Fitting a minibinder to a Sel1 repeat protein, one side chain at a time

A surface that mixes oily and charged groups sets a binder conflicting tasks. Aromatic and aliphatic side chains favor being covered, while charged and polar ones give up their water at a cost unless they find a partner. The target here, a Sel1 repeat family protein from the SAR116 cluster, presents such a mixture across a largely helical site, and the binder is a helical protein of 79 residues.

Target sequence: MYREGKGVSKDYKAAVKRFNLSAAQGNAVAQYHLGVAYSFGLGVVPDYEIALKWYLKSAEHGNAFAQHHLSLLYYFGNGVPEDKKYAYMWAYLASLSGFEMAEQLRQVLTEQMTASQIDEALLLTKECKDRNFNGC

Starting binder sequence: EEEEEEELEEAEERFQKAMKKYEKVYSIFFTALAELAKLKNKKERKKLYKEAVKKLKEEGEFSPDFHEKFKKALEKLVE

Predicted starting complex, target first:
Amino acid sequence: MYREGKGVSKDYKAAVKRFNLSAAQGNAVAQYHLGVAYSFGLGVVPDYEIALKWYLKSAEHGNAFAQHHLSLLYYFGNGVPEDKKYAYMWAYLASLSGFEMAEQLRQVLTEQMTASQIDEALLLTKECKDRNFNGC
Amino acid sequence: EEEEEEELEEAEERFQKAMKKYEKVYSIFFTALAELAKLKNKKERKKLYKEAVKKLKEEGEFSPDFHEKFKKALEKLVE
Repeated sequence: MYREGKGVSKDYKAAVKRFNLSAAQGNAVAQYHLGVAYSFGLGVVPDYEIALKWYLKSAEHGNAFAQHHLSLLYYFGNGVPEDKKYAYMWAYLASLSGFEMAEQLRQVLTEQMTASQIDEALLLTKECKDRNFNGC
Repeated sequence: EEEEEEELEEAEERFQKAMKKYEKVYSIFFTALAELAKLKNKKERKKLYKEAVKKLKEEGEFSPDFHEKFKKALEKLVE
């Protein structure tokens, strides 16, 4: 009965199928849910690179949950090389929507980064906002 | 057809519950990290670390990989 490791339960496969249809139509929430599914293996074989792609699509629509999860991927180096500057950027963007957990990560990163690194992350943030979240 | 739609709704509800469980675990983790980053007293840091680990265990099962990443991050801030 104990479920551990990969989320291989077929309990989630039907939900993922529904999310795929909605995400293909540009639904940012469904795109975020697919990111979660691939991050934790819910109804799919876990794959952080696929999760990253879905989170990026959702984040381009301004979805703060997806932006926060991107910050986690960069913070832990899951599916992408660890990069505190990008973790900081995505956490900061998510926190602008009032998302407290993203602000907590940003505070942690402030203690782990030099002032120069924070300045670089703020520049990345400005550039991302100028591109309307595209290509970040 | 009605049974398939009902099954899909139940599957989506189970997915949402799983997602909320992971989100709560992350919230506990990053709240603890933010507080540990501000504390300088080693005894207080160790107490907070132990409380955070207890809360994380109470919220449910982790994969060994996920649990280990949390533990390593918290240990770096305590040490």

Every structure and every change in binding described here is a computer prediction, with nothing measured at the bench.

In the starting model, the binder's long first helix runs from target D11 and R18, past target V36 and F40, to target L105 and V108. Its third helix meets target F76 and N78. Each mutant carries a single replacement and is compared with the template, the best design up to that point.

The thing to know about L33->M is that it is predicted to leave the interaction with the target alone. Late in the first helix, leucine rests against target V108. The more flexible methionine keeps that contact and also reaches target Y75, but the extra reach brings no clear benefit, and the template keeps leucine.

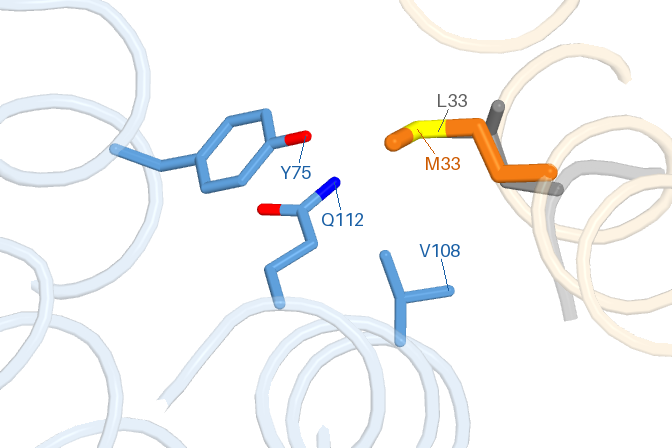
L33->M beside target Y75, V108 and Q112, with the old side chain in gray, the new one in orange and target residues in blue. In every panel, a dashed line is a polar contact in that particular model; the text follows the consensus of the predictions, so the two can differ.

The E5->Q mutant's engagement with the target likely remains steady. Near the start of the first helix, glutamate forms a salt bridge with target R18, whereas neutral glutamine finds no lasting partner. Binder E7 now pairs with R18, so this acidic stretch seems able to cover the loss. E5 stays.

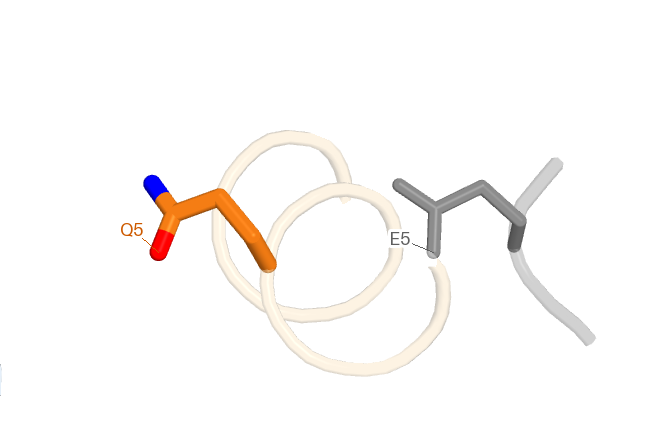
E5->Q, with the old binder laid onto the new pose and no target residue near enough to draw.

What is modeled next is Y26->F, and it appears to leave binding unaffected. Both rings lie against target F40 and L72 from the middle of the first helix, which suggests that the tyrosine hydroxyl adds little. Elsewhere, binder F66 meets target Y48, and binder Q16 loses its hydrogen bond to target H33. The template is unchanged.

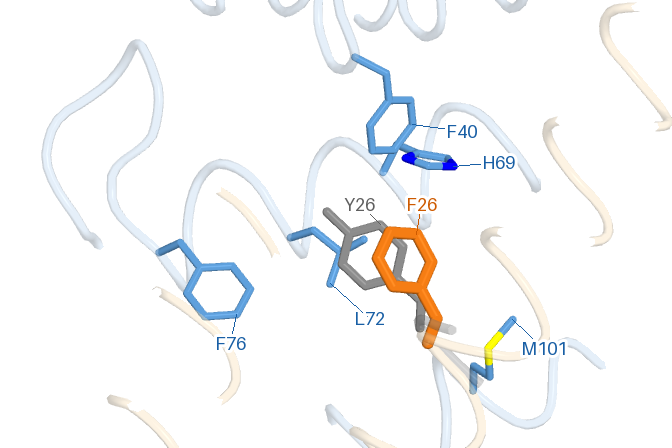
Y26->F among target F40, H69, L72, F76 and M101.

F29->L is predicted to leave the interaction as it is. About a helical turn further on, phenylalanine leans on target F76, and leucine does the same. A nonpolar side chain apparently suffices here without being aromatic, though with nothing gained, F29 remains.

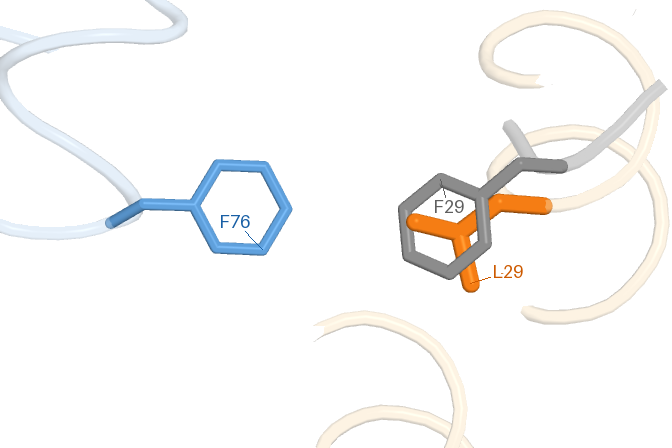
F29->L next to target F76.

With K38->Q, engagement likely holds steady. Toward the end of the first helix, lysine only grazes target Q107, while glutamine makes a hydrogen bond to target E111. A bond at the edge of a site competes with water, which may be why it earns the replacement no place in the template.

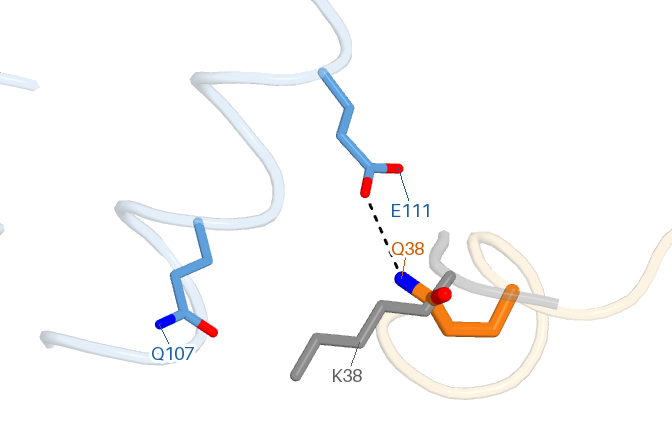
K38->Q near target Q107 and E111.

Modeling M19->Y suggests that binding is unaffected. Methionine, in the first helix, fits against target Y32, H33 and V36. The bulkier, stiffer tyrosine leaves these for target H69, and the bond from binder Q16 to target H33 again disappears. The trade seems about even, so M19 is retained.

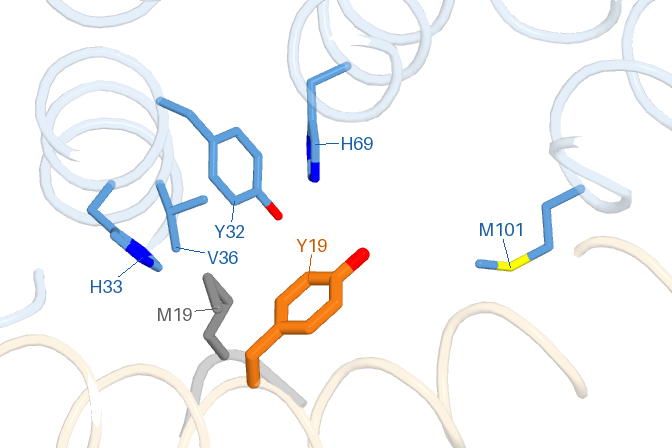
M19->Y with target Y32, H33, V36, H69 and M101.

The thing to know about F15->L is that it weakens the predicted interaction. From the first helix, phenylalanine fills a largely nonpolar pocket lined by target Y12, A15, F19, H33, V36, A37 and L42. Leucine still touches Y12, F19 and L42 but loses the rest. Binder A11 gains contact with target D11, and binder Q16 lets go of target H33, as it has in harmless mutants. The likeliest cause of the decline is therefore an underfilled pocket, and the template keeps F15.

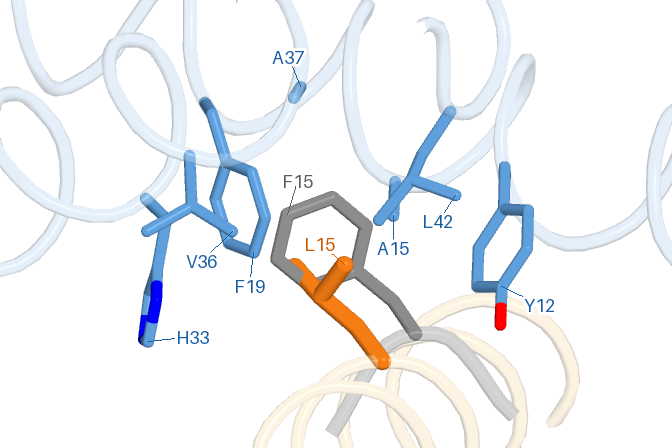
F15->L amid target Y12, A15, F19, H33, V36, A37 and L42.

The T31->S mutant's engagement likely stays level. This first-helix threonine hydrogen bonds to target Q104 through both backbone and side chain. Serine retains a hydroxyl but hardly reaches Q104, so those bonds appear dispensable. The replacement is not carried forward.

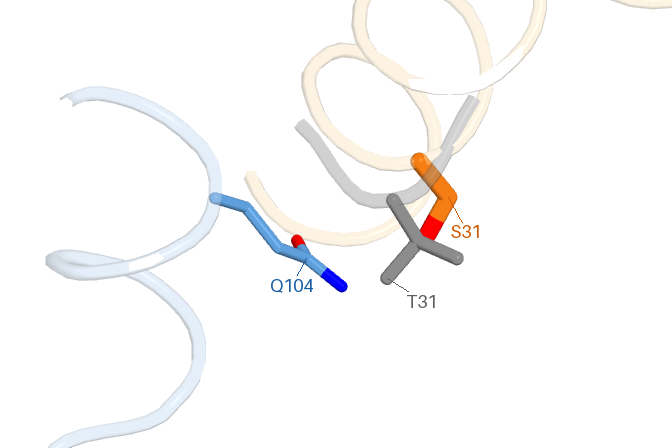
T31->S beside target Q104.

What is modeled in this case is E3->Y, and it appears to enhance binding. Position 3 lies in the loop before the first helix, and neither residue holds a consistent target contact in this comparison. Further along, binder A11 settles against target D11 and binder Y26 against target F76, while binder Q16 loses its bond to target H33. These contacts offer no direct explanation for the gain. The mutant becomes the template.

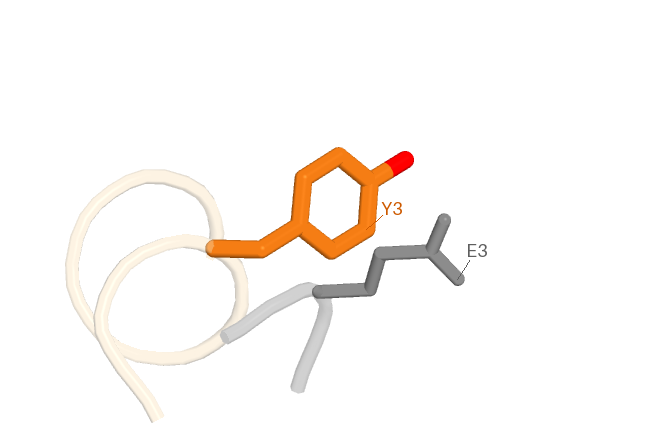
E3->Y, with no target residue close enough to be shown.

V78->I is expected to leave the interaction alone. At the end of the third helix, neither valine nor the slightly larger isoleucine stays in touch with the target, so the added carbon has no target surface to cover. V78 stays.

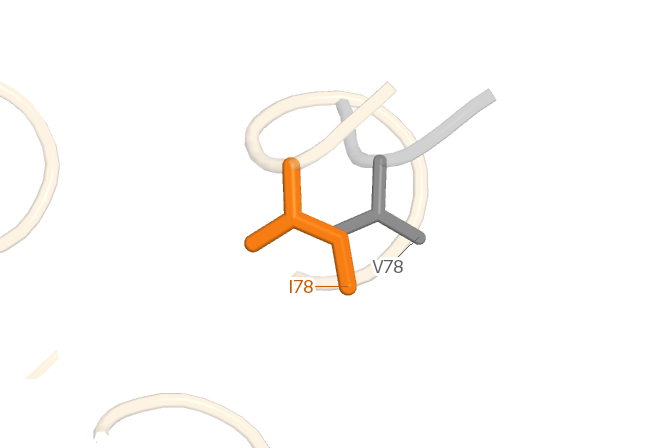
V78->I, with no target residue within drawing range.

For D65->A, engagement likely remains where it was. The replacement removes a charge from the third helix, at a position where neither residue has a stable target partner. Distant binder E12 comes to rest against target R18, to no evident advantage, and the template keeps aspartate.

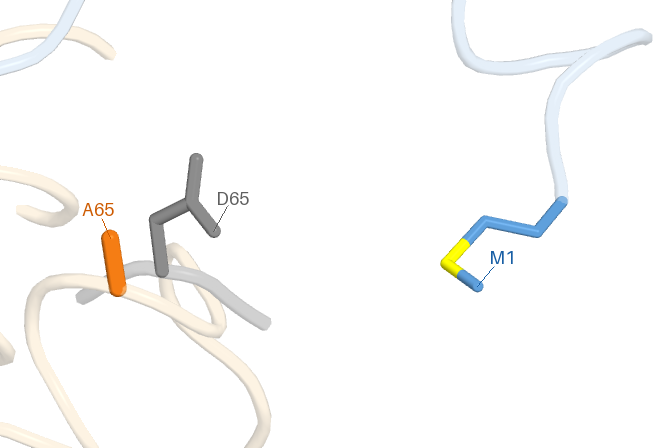
D65->A with target M1.

In the model, F66->Q appears to enhance binding. This third-helix phenylalanine lies against target F40, whereas glutamine hydrogen bonds to N78 in a target loop. The neighborhood rearranges too: binder F62 takes up contact with F40, binder K69 bonds to the backbone of target F76, and binder F30 gains target M101. Binder Y26 and F30 both leave F76, and F30 also leaves target Y75. Plausibly the amide suits this polar loop while another ring covers F40, although the new bond cannot be separated from the repacking. Q66 joins Y3 in the template.

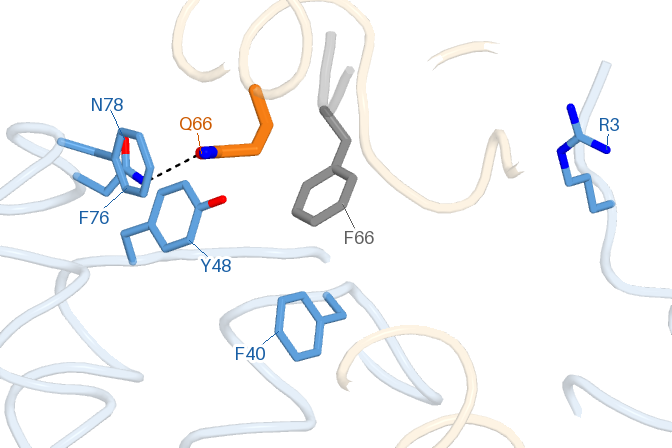
F66->Q surrounded by target R3, F40, Y48, F76 and N78.

The thing to know about E5->Y is that the predicted interaction hardly changes. Glutamate's salt bridge to target R18 gives way to a ring that merely brushes the arginine. As with glutamine, losing the bridge is tolerated, perhaps because binder E12 can also pair with R18. E5 is retained.

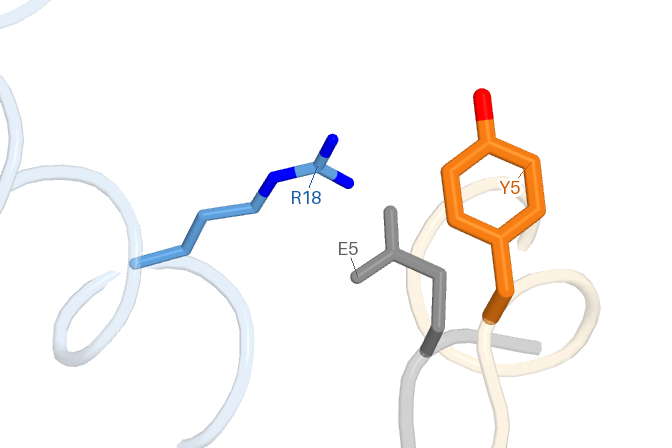
E5->Y next to target R18.

The F30->I mutant's engagement with the target likely intensifies. In the current template, this first-helix phenylalanine touches target H68, L72, M101 and L105. Isoleucine keeps M101 and L105, gives up H68 and L72, and adds target Q104, while binder L33 now reaches target Y75. A compact, branched side chain may let the helix sit more comfortably here. I30 enters the template alongside Y3 and Q66.

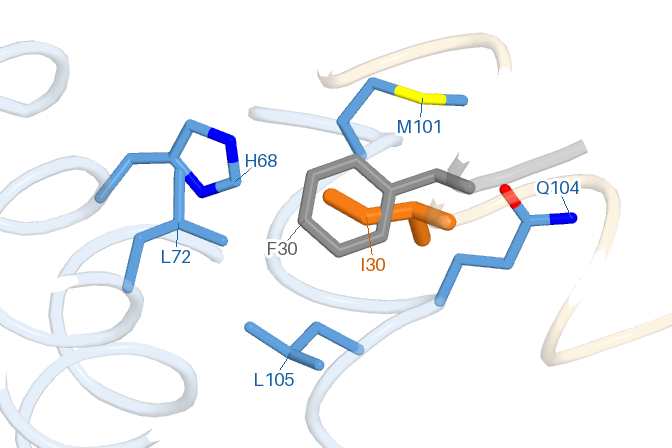
F30->I among target H68, L72, M101, Q104 and L105.

What is modeled now is E23->Y, and it appears to impair binding. In the middle of the first helix, glutamate hydrogen bonds to target Y32 and H69. Tyrosine bonds to both as well and adds packing on target F65 and M101, but the binder shifts on the target. Binder L8 picks up target F19 and S22, binder A11 moves from target D11 to A15, binder Y3 leaves target A14, and binder E5 loses its bridge to target R18. The ring may fit only by displacing the helix, or the lost charge may matter. E23 stays.

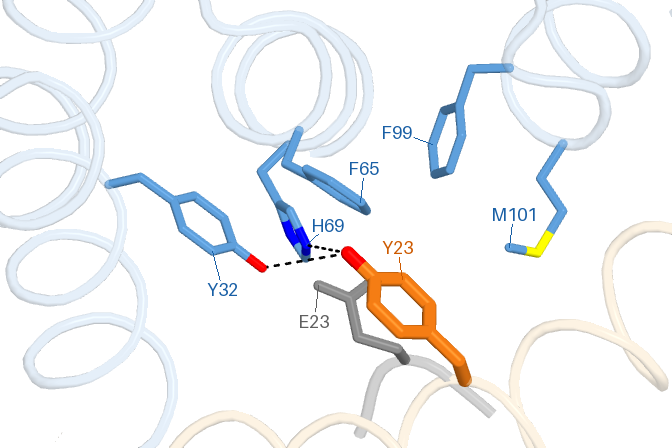
E23->Y with target Y32, F65, H69, F99 and M101.

T31->E is predicted to leave the interaction undisturbed. In this template, threonine only skims target M101 and Q104, and glutamate does no more. Together with the serine mutant, this suggests a peripheral position that accepts varied polar side chains. Threonine is kept.

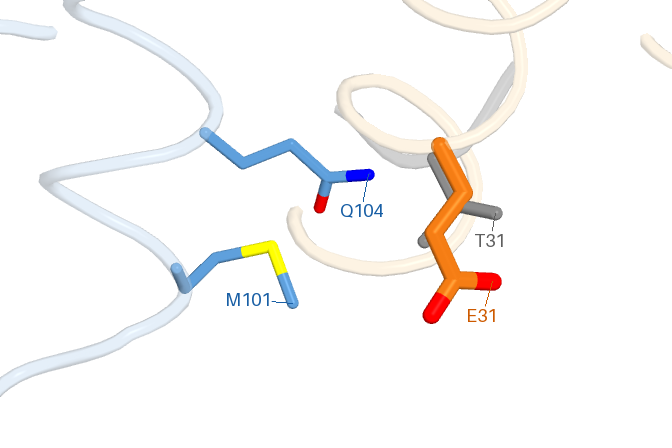
T31->E near target M101 and Q104.

With the reversal Y3->E, engagement likely remains steady. By now the tyrosine hydrogen bonds to the backbone of target K10 and D11 and to the D11 side chain, and rests on target A14. Glutamate holds none of these contacts, and binder F15 loses touch with target A15. The contacts do not explain why this costs so little, and the earlier benefit of tyrosine may depend on the surrounding sequence. The template keeps Y3.

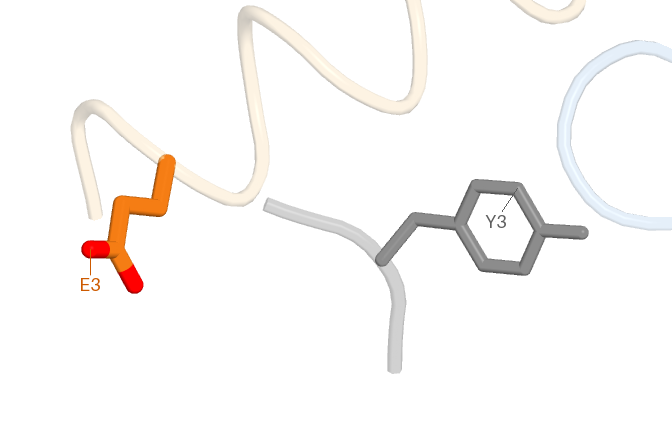
Y3->E, with the old binder overlaid on the new pose and no target residue near enough to show.

The best design overall carries E3->Y, F66->Q and F30->I. Its predicted binding is far better than that of the starting design, and its interface is modeled with confidence.

Final binder sequence: EEYEEEELEEAEERFQKAMKKYEKVYSIFITALAELAKLKNKKERKKLYKEAVKKLKEEGEFSPDQHEKFKKALEKLVE

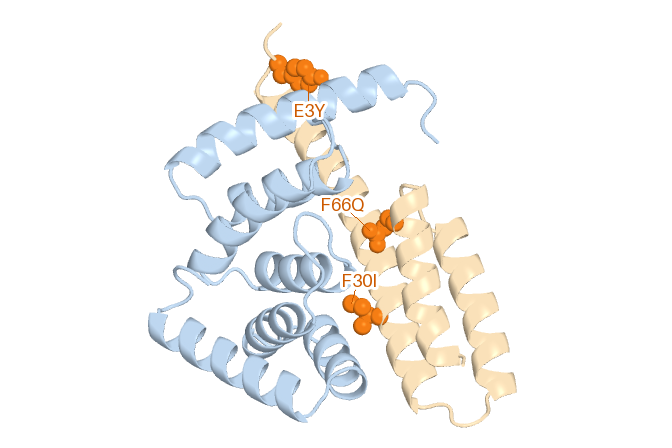
The whole final complex, with the target in pale blue, the binder in pale orange and side chains that differ from the start as orange spheres.

For this target, the predictions favor a long helix with a large aromatic side chain at binder position 15, filling the pocket between target Y12, F19, V36 and L42. Binder M19, Y22, Y26, F29 and L33 continue the packing from target Y32 through F40, L72 and F76 to V108, with room for alternatives at 19, 26, 29 and 33. At position 30, against target M101 and L105, isoleucine is preferred to phenylalanine.

The favored polar partners are binder E23 for target Y32 and H69, and binder Q66, alongside K69, for target N78, with binder F62 and F70 covering the nearby target rings. Binder E12 and R14 pair with target R18 and D11, though neither is varied here. Tyrosine at binder position 3 is a less certain asset, and positions 5, 31, 38, 65 and 78 are indifferent to the replacements tried. The predictions argue against shrinking F15 to leucine, against putting tyrosine at 23, and against assuming that an added contact means a better fit.